# Tuning an antibody against a Clostridium DUF1540 protein

We began with an antibody Fv, its heavy and light variable domains both resting against the target, a DUF1540 domain-containing protein from Clostridium.

The target: MTKLKCDACSCAYNNDYYCCIDSIQVGGREATHKSSTCCDSFAEKSGAMSNSNQRSNPEMVVGCEATNCVYNANHKCDASEICISGDHACKPRETECATFHCK

The starting design: VH: EVQLVESGGGVVQPGRSLRLSCAASEFTSGNYAMHWVRQAPGKGLEWVALIPPGVGVEYYADSVKGRFTISRDNSKNTLYLQMNSLRAEDTAVYYCARKTGPEYISYRAMDVWGQGTTVTVSS VL: EIVMTQSPAFMSATPGDKVNISCKASQDVDRNVNWYQQKPGEAAIFIIQEADLLQPGISPRFSGSGYGTDFTLTINNIESEDAAYYFCLQTDDNAFTFGGGTKVEIK

This is the structural model for those sequences.
Amino acid sequence: MTKLKCDACSCAYNNDYYCCIDSIQVGGREATHKSSTCCDSFAEKSGAMSNSNQRSNPEMVVGCEATNCVYNANHKCDASEICISGDHACKPRETECATFHCK
Amino acid sequence: EVQLVESGGGVVQPGRSLRLSCAASEFTSGNYAMHWVRQAPGKGLEWVALIPPGVGVEYYADSVKGRFTISRDNSKNTLYLQMNSLRAEDTAVYYCARKTGPEYISYRAMDVWGQGTTVTVSS
Amino acid sequence: EIVMTQSPAFMSATPGDKVNISCKASQDVDRNVNWYQQKPGEAAIFIIQEADLLQPGISPRFSGSGYGTDFTLTINNIESEDAAYYFCLQTDDNAFTFGGGTKVEIK
């Protein structure tokens, strides 16, 4: 389990800098820098969605395709805490894993 | 074996409504983003809607926005598509599809598809 | 909305041929294009993820390439079982769009 903080406030799953879903996938299968990673689970907040059932979950399962990251263990993140950045993001690739560190 | 089975298709008049169901077996569909995709007779595939796992924002193709509603009932392991104000151009085979990876959620792929249910909108 | 323009719409091939199917995006989609195979009356089968990742269980005769706006699915040494519709799908934003499809027939 990894503690997740997220500044992508435009994400439908963001509640007060925490994520409301049980797991995320970090993309960037060939990334050598954090800017080449992303939160593949990002979803831009839009029209018909109700947020009344959202729960903040500071700890979750983090899947990760960025095998060049020192925290990647068999396509899972083994860091105790990570940060997803994406201020003003409108799509997944405008986000990044700010905790990424290349081997 | 992981399966998706669609039902609820039929022949309806323009302006009417129809509700499609997609029953999932051998996996917990509430842990996945789920999709509806349609294919008009002799035509290509058209993505229709996405519902993310858990609480999240549904997404719709422009062609159906405001008329269709995707939903799910996790206690029944079932996905739904409510289709209102049906038009002749909504005539298609409707497929439900699962997004890849139960514990590694990615919005980028649809790996398991049902066999489809046919909707015909004609007068 | 991101438009995916697929070409050719139809082709006929002889067993053993190398076949290329093109998919062009109306805007930069990075590598976020998937490819699907659909035989008549059947559900689509996922073959290529993110431009070039061949899916498990899919013949290595299939490969994909591309970045940005131009993408290609390649079928090497085509076989009669490869007769199908092929579709690209962009997933760069949350509103996905398919290409128009390419029908491949084998003589």

Numbering ran sequentially along each chain. In the heavy chain, CDR-H2 lay against the target loop around Lys45, while CDR-H3 offered Arg108 to target Asp40 and rested Tyr104 near target Gly63. The light chain relied largely on charge: its Glu50 and Asp52 paired with target Arg29, and its Asp92 with target Lys91 and Arg93. Every structure and every verdict on binding came from computation, with nothing measured.

## 1. Heavy p.Gly54Phe

Carrying heavy p.Gly54Phe, the antibody was predicted to bind more strongly than the starting design. Glycine had made no lasting contact from this CDR-H2 position, whereas phenylalanine settled against target Ile21. Covering that hydrophobic side chain plausibly outweighed losses elsewhere, including heavy Tyr104's hydrogen bond to target Lys76. This became the working design.

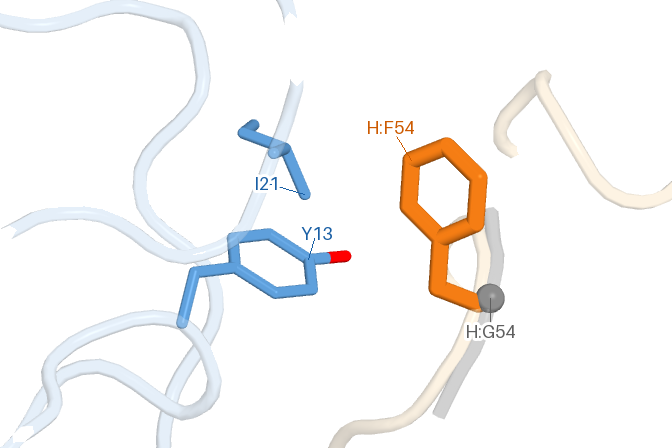
Heavy p.Gly54Phe, with the old residue in gray, the new in orange, and target Tyr13 and Ile21 in blue. Throughout, dashed lines are the polar contacts of just the one model drawn; the description keeps to bonds found in a majority of the models.

## 2. Light p.Leu53Tyr

Introducing light p.Leu53Tyr was expected to lower binding. Both side chains leaned on target Arg29 from CDR-L2, so the larger ring found no new partner. Meanwhile, heavy Val57 gained target Met49, but heavy Tyr107 lost its packing against target Gln25 and Asp40, which may have been the greater cost. Leucine stayed.

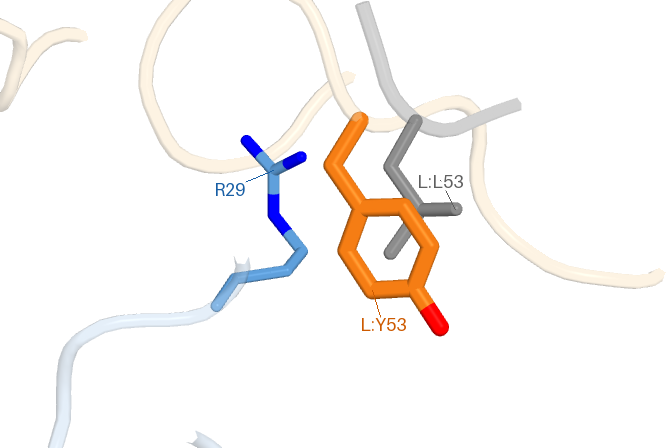
Light p.Leu53Tyr beside target Arg29.

## 3. Heavy p.Tyr104Trp

Heavy p.Tyr104Trp greatly weakened predicted binding. In the working design, this CDR-H3 tyrosine only grazed target Gln25, so you might have thought it free to change. Yet the tryptophan variant could not be placed reliably and was dropped. Perhaps the bulkier ring disturbed the loop; the contacts did not explain it.

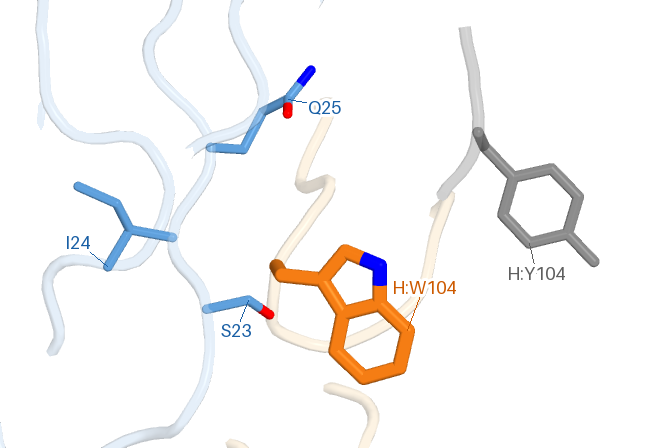
Heavy p.Tyr104Trp laid onto the earlier pose, with target Ser23, Ile24 and Gln25.

## 4. Heavy p.Pro53Met

When heavy p.Pro53Met was introduced, computed binding fell sharply. This CDR-H2 proline had made a backbone hydrogen bond with target Tyr13, and with methionine no dependable arrangement emerged. Proline restricts the backbone, so it may have held the loop in a useful shape. It was retained.

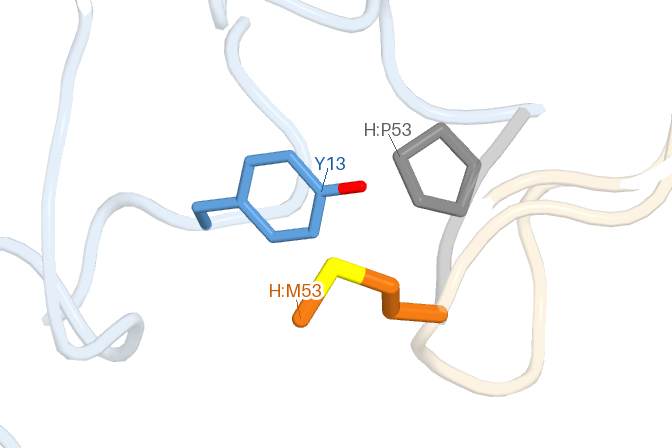
Heavy p.Pro53Met beside target Tyr13.

## 5. Heavy p.Tyr107Arg; light p.Arg31Lys, p.Glu50Arg and p.Asp52Leu

What heavy p.Tyr107Arg produced with light p.Arg31Lys, p.Glu50Arg and p.Asp52Leu was far weaker predicted binding. Previously, light Glu50 and Asp52 had formed salt bridges with target Arg29, light Arg31 had paired with target Glu30, and heavy Tyr107 had hydrogen-bonded to target Ser41. The new complex was too uncertain to read. Removing the acids around target Arg29 was a plausible cause, though no edit was isolated, and none was kept.

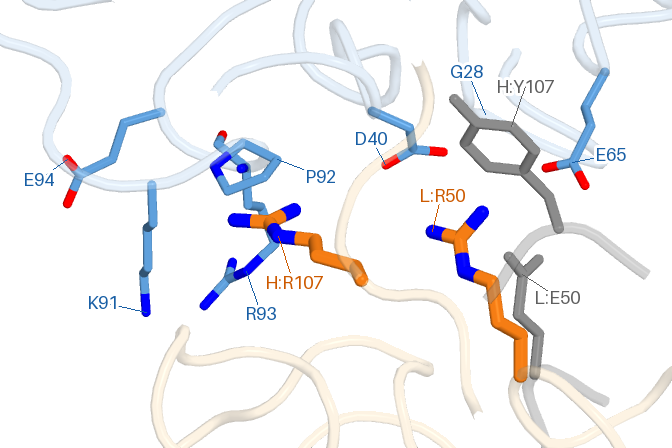
Heavy p.Tyr107Arg and light p.Glu50Arg laid onto the earlier pose, with target residues including Asp40, Glu65 and Arg93.

## 6. Heavy p.Val55Leu, p.Gly56Asp and p.Tyr107Phe; light p.Arg31Thr

Under heavy p.Val55Leu, p.Gly56Asp and p.Tyr107Phe with light p.Arg31Thr, the modelled interaction was disfavoured. Heavy Leu55 rested on target Ala12 and Tyr13 but lacked valine's backbone hydrogen bond, and heavy Asp56 merely brushed the surface. Heavy Phe107 kept target Gln25 while losing Asp40 and Ser41, and light Thr31 gave up the salt bridge to target Glu30. Those polar losses may have added up. The set was discarded.

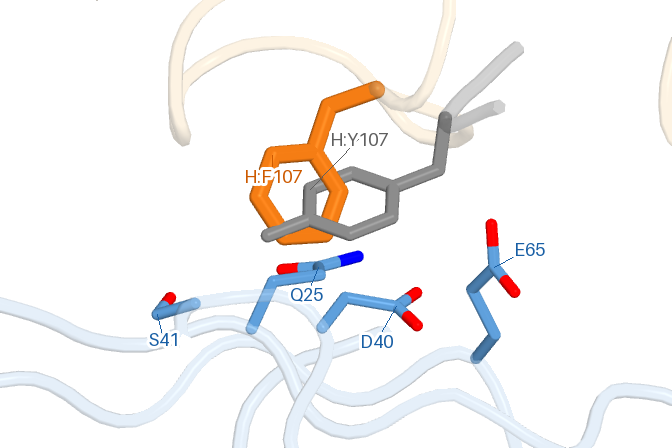
Heavy p.Tyr107Phe among target Gln25, Asp40, Ser41 and Glu65.

## 7. Heavy p.Gly56Arg, p.Tyr107Asp and p.Arg108His; light p.Asp30Tyr

Carrying heavy p.Gly56Arg, p.Tyr107Asp and p.Arg108His with light p.Asp30Tyr, the antibody was predicted to be a weaker binder. Target Asp40 had enjoyed packing from heavy Tyr107 and a salt bridge from heavy Arg108; an acid and a mostly neutral histidine would presumably suit it less. With several edits and no trustworthy structure, that remained a guess. The working design stood.

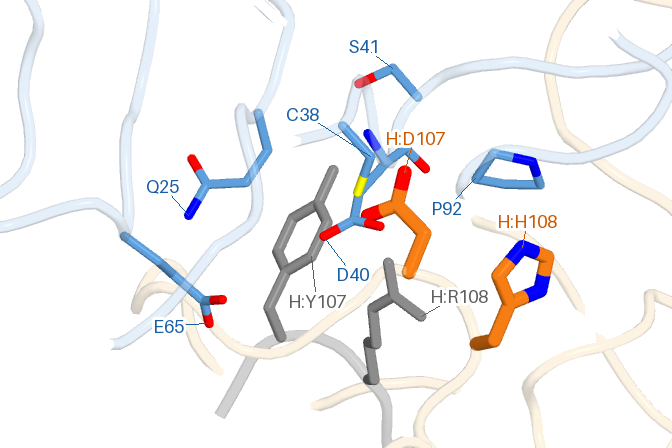
Heavy p.Tyr107Asp and p.Arg108His laid onto the earlier pose, near target Gln25, Asp40, Ser41 and Pro92.

## 8. Heavy p.Pro53Leu, p.Tyr59Phe, p.Lys99Tyr and p.Tyr107Leu

Introducing heavy p.Pro53Leu, p.Tyr59Phe, p.Lys99Tyr and p.Tyr107Leu was expected to lower binding severely. Heavy Tyr59 and Lys99 had made little or no contact, whereas heavy Pro53 and Tyr107 had hydrogen-bonded to the target. Again the placement was unreliable. Losing the proline echoed design 4, but any of these edits could have contributed, and all were dropped.

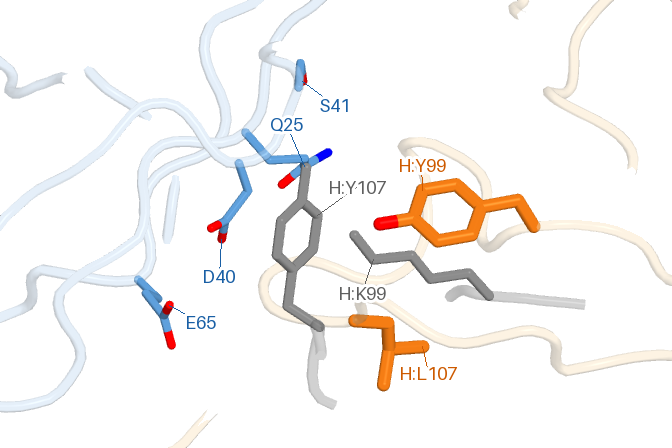
Heavy p.Tyr107Leu and p.Lys99Tyr with target Gln25, Asp40, Ser41 and Glu65.

## 9. Heavy p.Asn31Arg and p.Gly56Asn

Together, heavy p.Asn31Arg and p.Gly56Asn strengthened predicted binding. In CDR-H1, asparagine had lacked a steady partner, but the longer, positive arginine reached target Asp22 in a salt bridge. Heavy Asn56 only skimmed target Ser50. The antibody also shifted: heavy Val55, Glu103 and Tyr104 gained target Ala12, Ser23 and Val61 respectively, while heavy Tyr107 left target Gln25 and Asp40. The credit could not be divided, and both edits entered the working design.

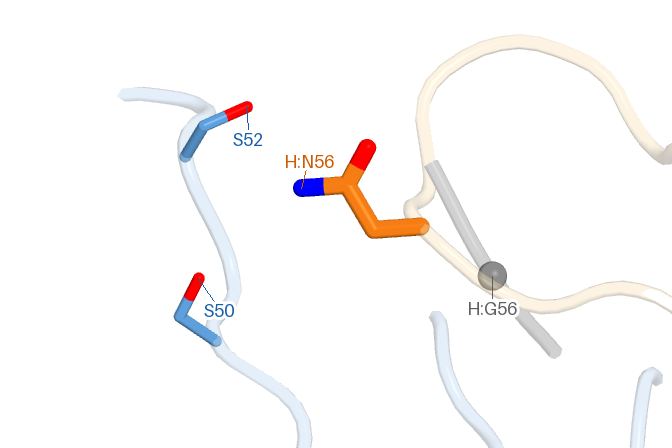
Heavy p.Gly56Asn near target Ser50 and Ser52, with the old binder laid onto the new pose.

## 10. Light p.Asp93Glu

When light p.Asp93Glu was introduced, computed binding improved. The CDR-L3 aspartate had scarcely reached target Lys91, and glutamate formed a salt bridge with it. Notice that the charge was the same: one extra methylene apparently supplied the missing reach. The edit was carried forward.

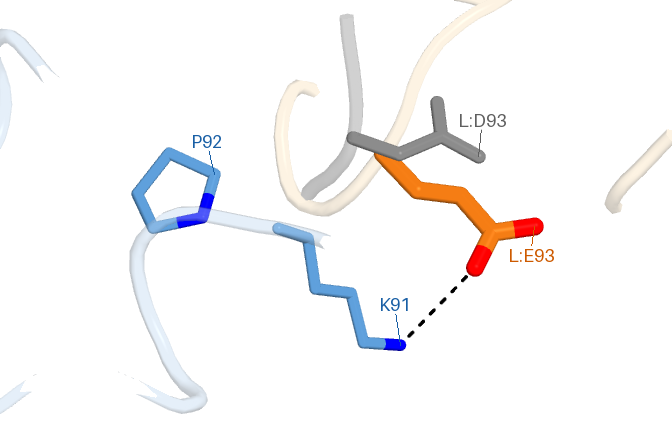
Light p.Asp93Glu beside target Lys91 and Pro92.

## 11. Heavy p.Tyr107Val

What heavy p.Tyr107Val produced was weaker predicted binding. By now this CDR-H3 tyrosine lay against target Phe42 and Ala43 and hydrogen-bonded to the Phe42 backbone. Valine made only glancing contact with target Asp40 and Phe42, probably being too short to fill the space. Tyrosine stayed.

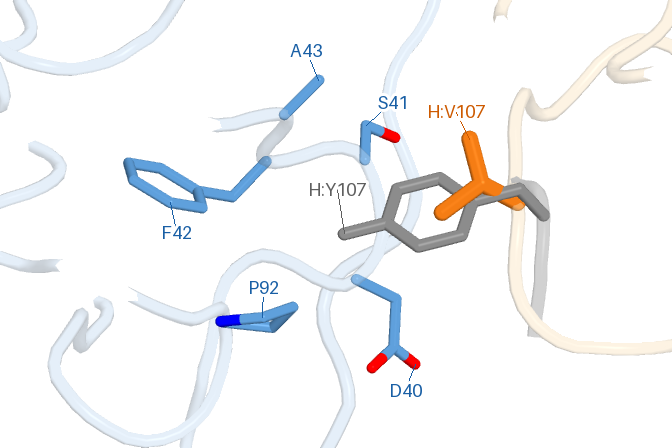
Heavy p.Tyr107Val with target Asp40 through Ala43 and Pro92.

## 12. Light p.Asp30Gly

Under light p.Asp30Gly, the modelled interaction was essentially unaffected. The CDR-L1 aspartate had rested against target Arg93 without a salt bridge, and glycine hardly met it. Either that contact mattered little, or its loss was offset as light Asp52 parted from the like-charged target Glu30. The working design did not change.

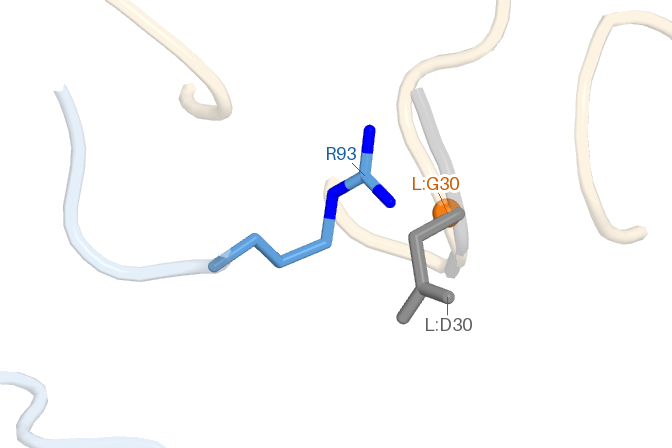
Light p.Asp30Gly beside target Arg93.

## 13. Heavy p.Ser106Thr and p.Asp111Glu; light p.Asp30Gly and p.Asn32Tyr

Carrying heavy p.Ser106Thr and p.Asp111Glu with light p.Asp30Gly and p.Asn32Tyr, the antibody was predicted to bind more strongly. Where serine had grazed target Asp40, heavy Thr106, a methyl larger, nestled against both Asp40 and Gln25. Light Tyr32 lay against target Arg93, which asparagine had hardly reached, and light Asp28 gained a salt bridge there. Heavy Glu111, like its predecessor, had no steady partner, and light Gly30 had been neutral alone. The added packing was therefore the likelier explanation, though untested separately. All four edits joined the working design.

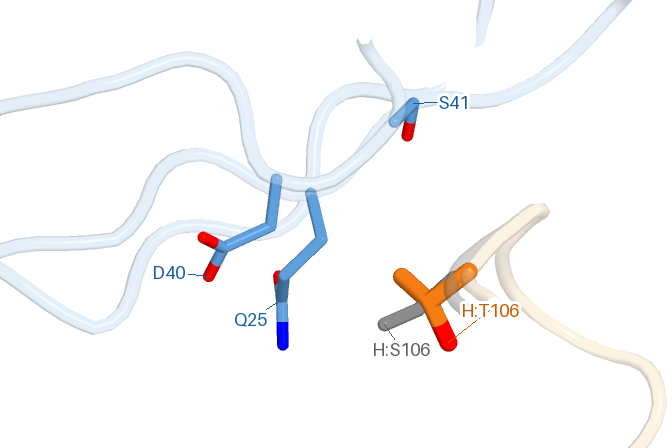
Heavy p.Ser106Thr with target Gln25, Asp40 and Ser41.

## 14. Light p.Leu53Ile

Introducing light p.Leu53Ile was expected to leave binding about the same. Leucine had by then almost lost touch with target Arg29; isoleucine restored the packing, and heavy Asn56 settled against target Ser50. The added contacts brought no evident benefit, and the edit was not adopted.

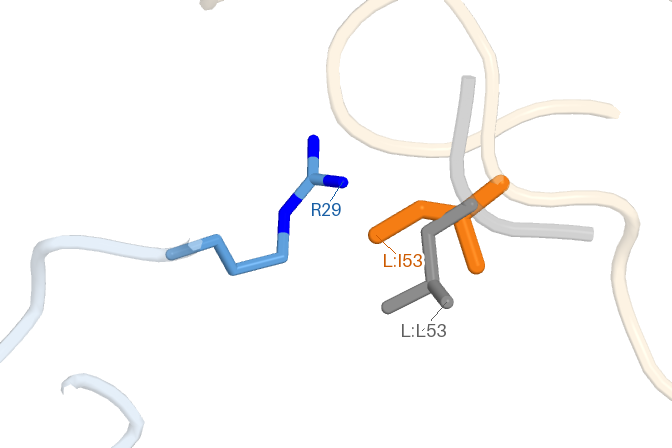
Light p.Leu53Ile beside target Arg29.

## 15. Heavy p.Tyr107Phe

Heavy p.Tyr107Phe left predicted binding roughly unchanged. Phenylalanine lost tyrosine's hydrogen bond and packing with target Phe42, but lay against target Tyr13, Ser41 and Ala43. Set beside the valine result, this suggested that the ring mattered more than its hydroxyl. Tyrosine remained.

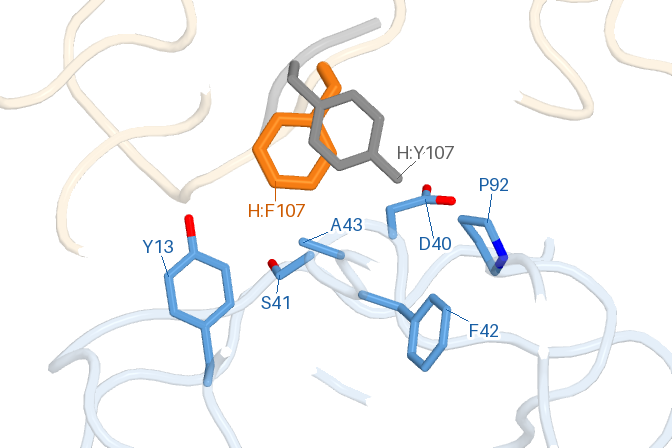
Heavy p.Tyr107Phe with target Tyr13, Asp40 through Ala43, and Pro92.

## What the target asked of a binder

Design 13 was the best overall, with a confidently modelled interface and far better predicted binding than the start. It carried heavy p.Asn31Arg, p.Gly54Phe, p.Gly56Asn, p.Ser106Thr and p.Asp111Glu, with light p.Asp30Gly, p.Asn32Tyr and p.Asp93Glu.

The final design: VH: EVQLVESGGGVVQPGRSLRLSCAASEFTSGRYAMHWVRQAPGKGLEWVALIPPFVNVEYYADSVKGRFTISRDNSKNTLYLQMNSLRAEDTAVYYCARKTGPEYITYRAMEVWGQGTTVTVSS VL: EIVMTQSPAFMSATPGDKVNISCKASQDVGRYVNWYQQKPGEAAIFIIQEADLLQPGISPRFSGSGYGTDFTLTINNIESEDAAYYFCLQTDENAFTFGGGTKVEIK

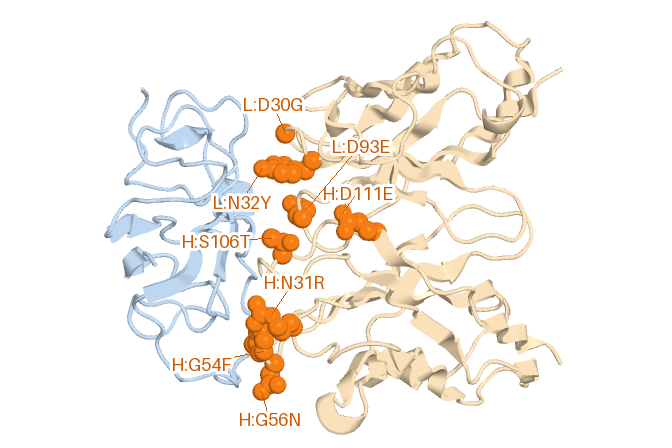
The final complex, with the target in pale blue, the binder in pale orange and the changed side chains as orange spheres.

So what should we take away? On the heavy chain, the predictions favoured hydrophobic cover for target Ala12, Tyr13 and Ile21 from Phe54, Val55 and Ile105, and an aromatic ring at position 107 beside target Ala43. The best design also set heavy Thr106 against target Gln25, and heavy Arg31 and Arg108 against target Asp22 and Asp40.

On the light chain, they favoured acids facing the target's bases: Glu50 and Asp52 at target Arg29, and Asp28, Asp92 and Glu93 around target Lys91 and Arg93, with light Tyr32 alongside. Of the gains, only heavy Phe54 and light Glu93 were isolated.

The predictions argued against replacing heavy Pro53, enlarging heavy Tyr104 to tryptophan, shrinking heavy Tyr107 to valine, or putting tyrosine at light position 53. More tentatively, since those edits came in groups, they favoured keeping the opposite charges that faced target Arg29 and Asp40.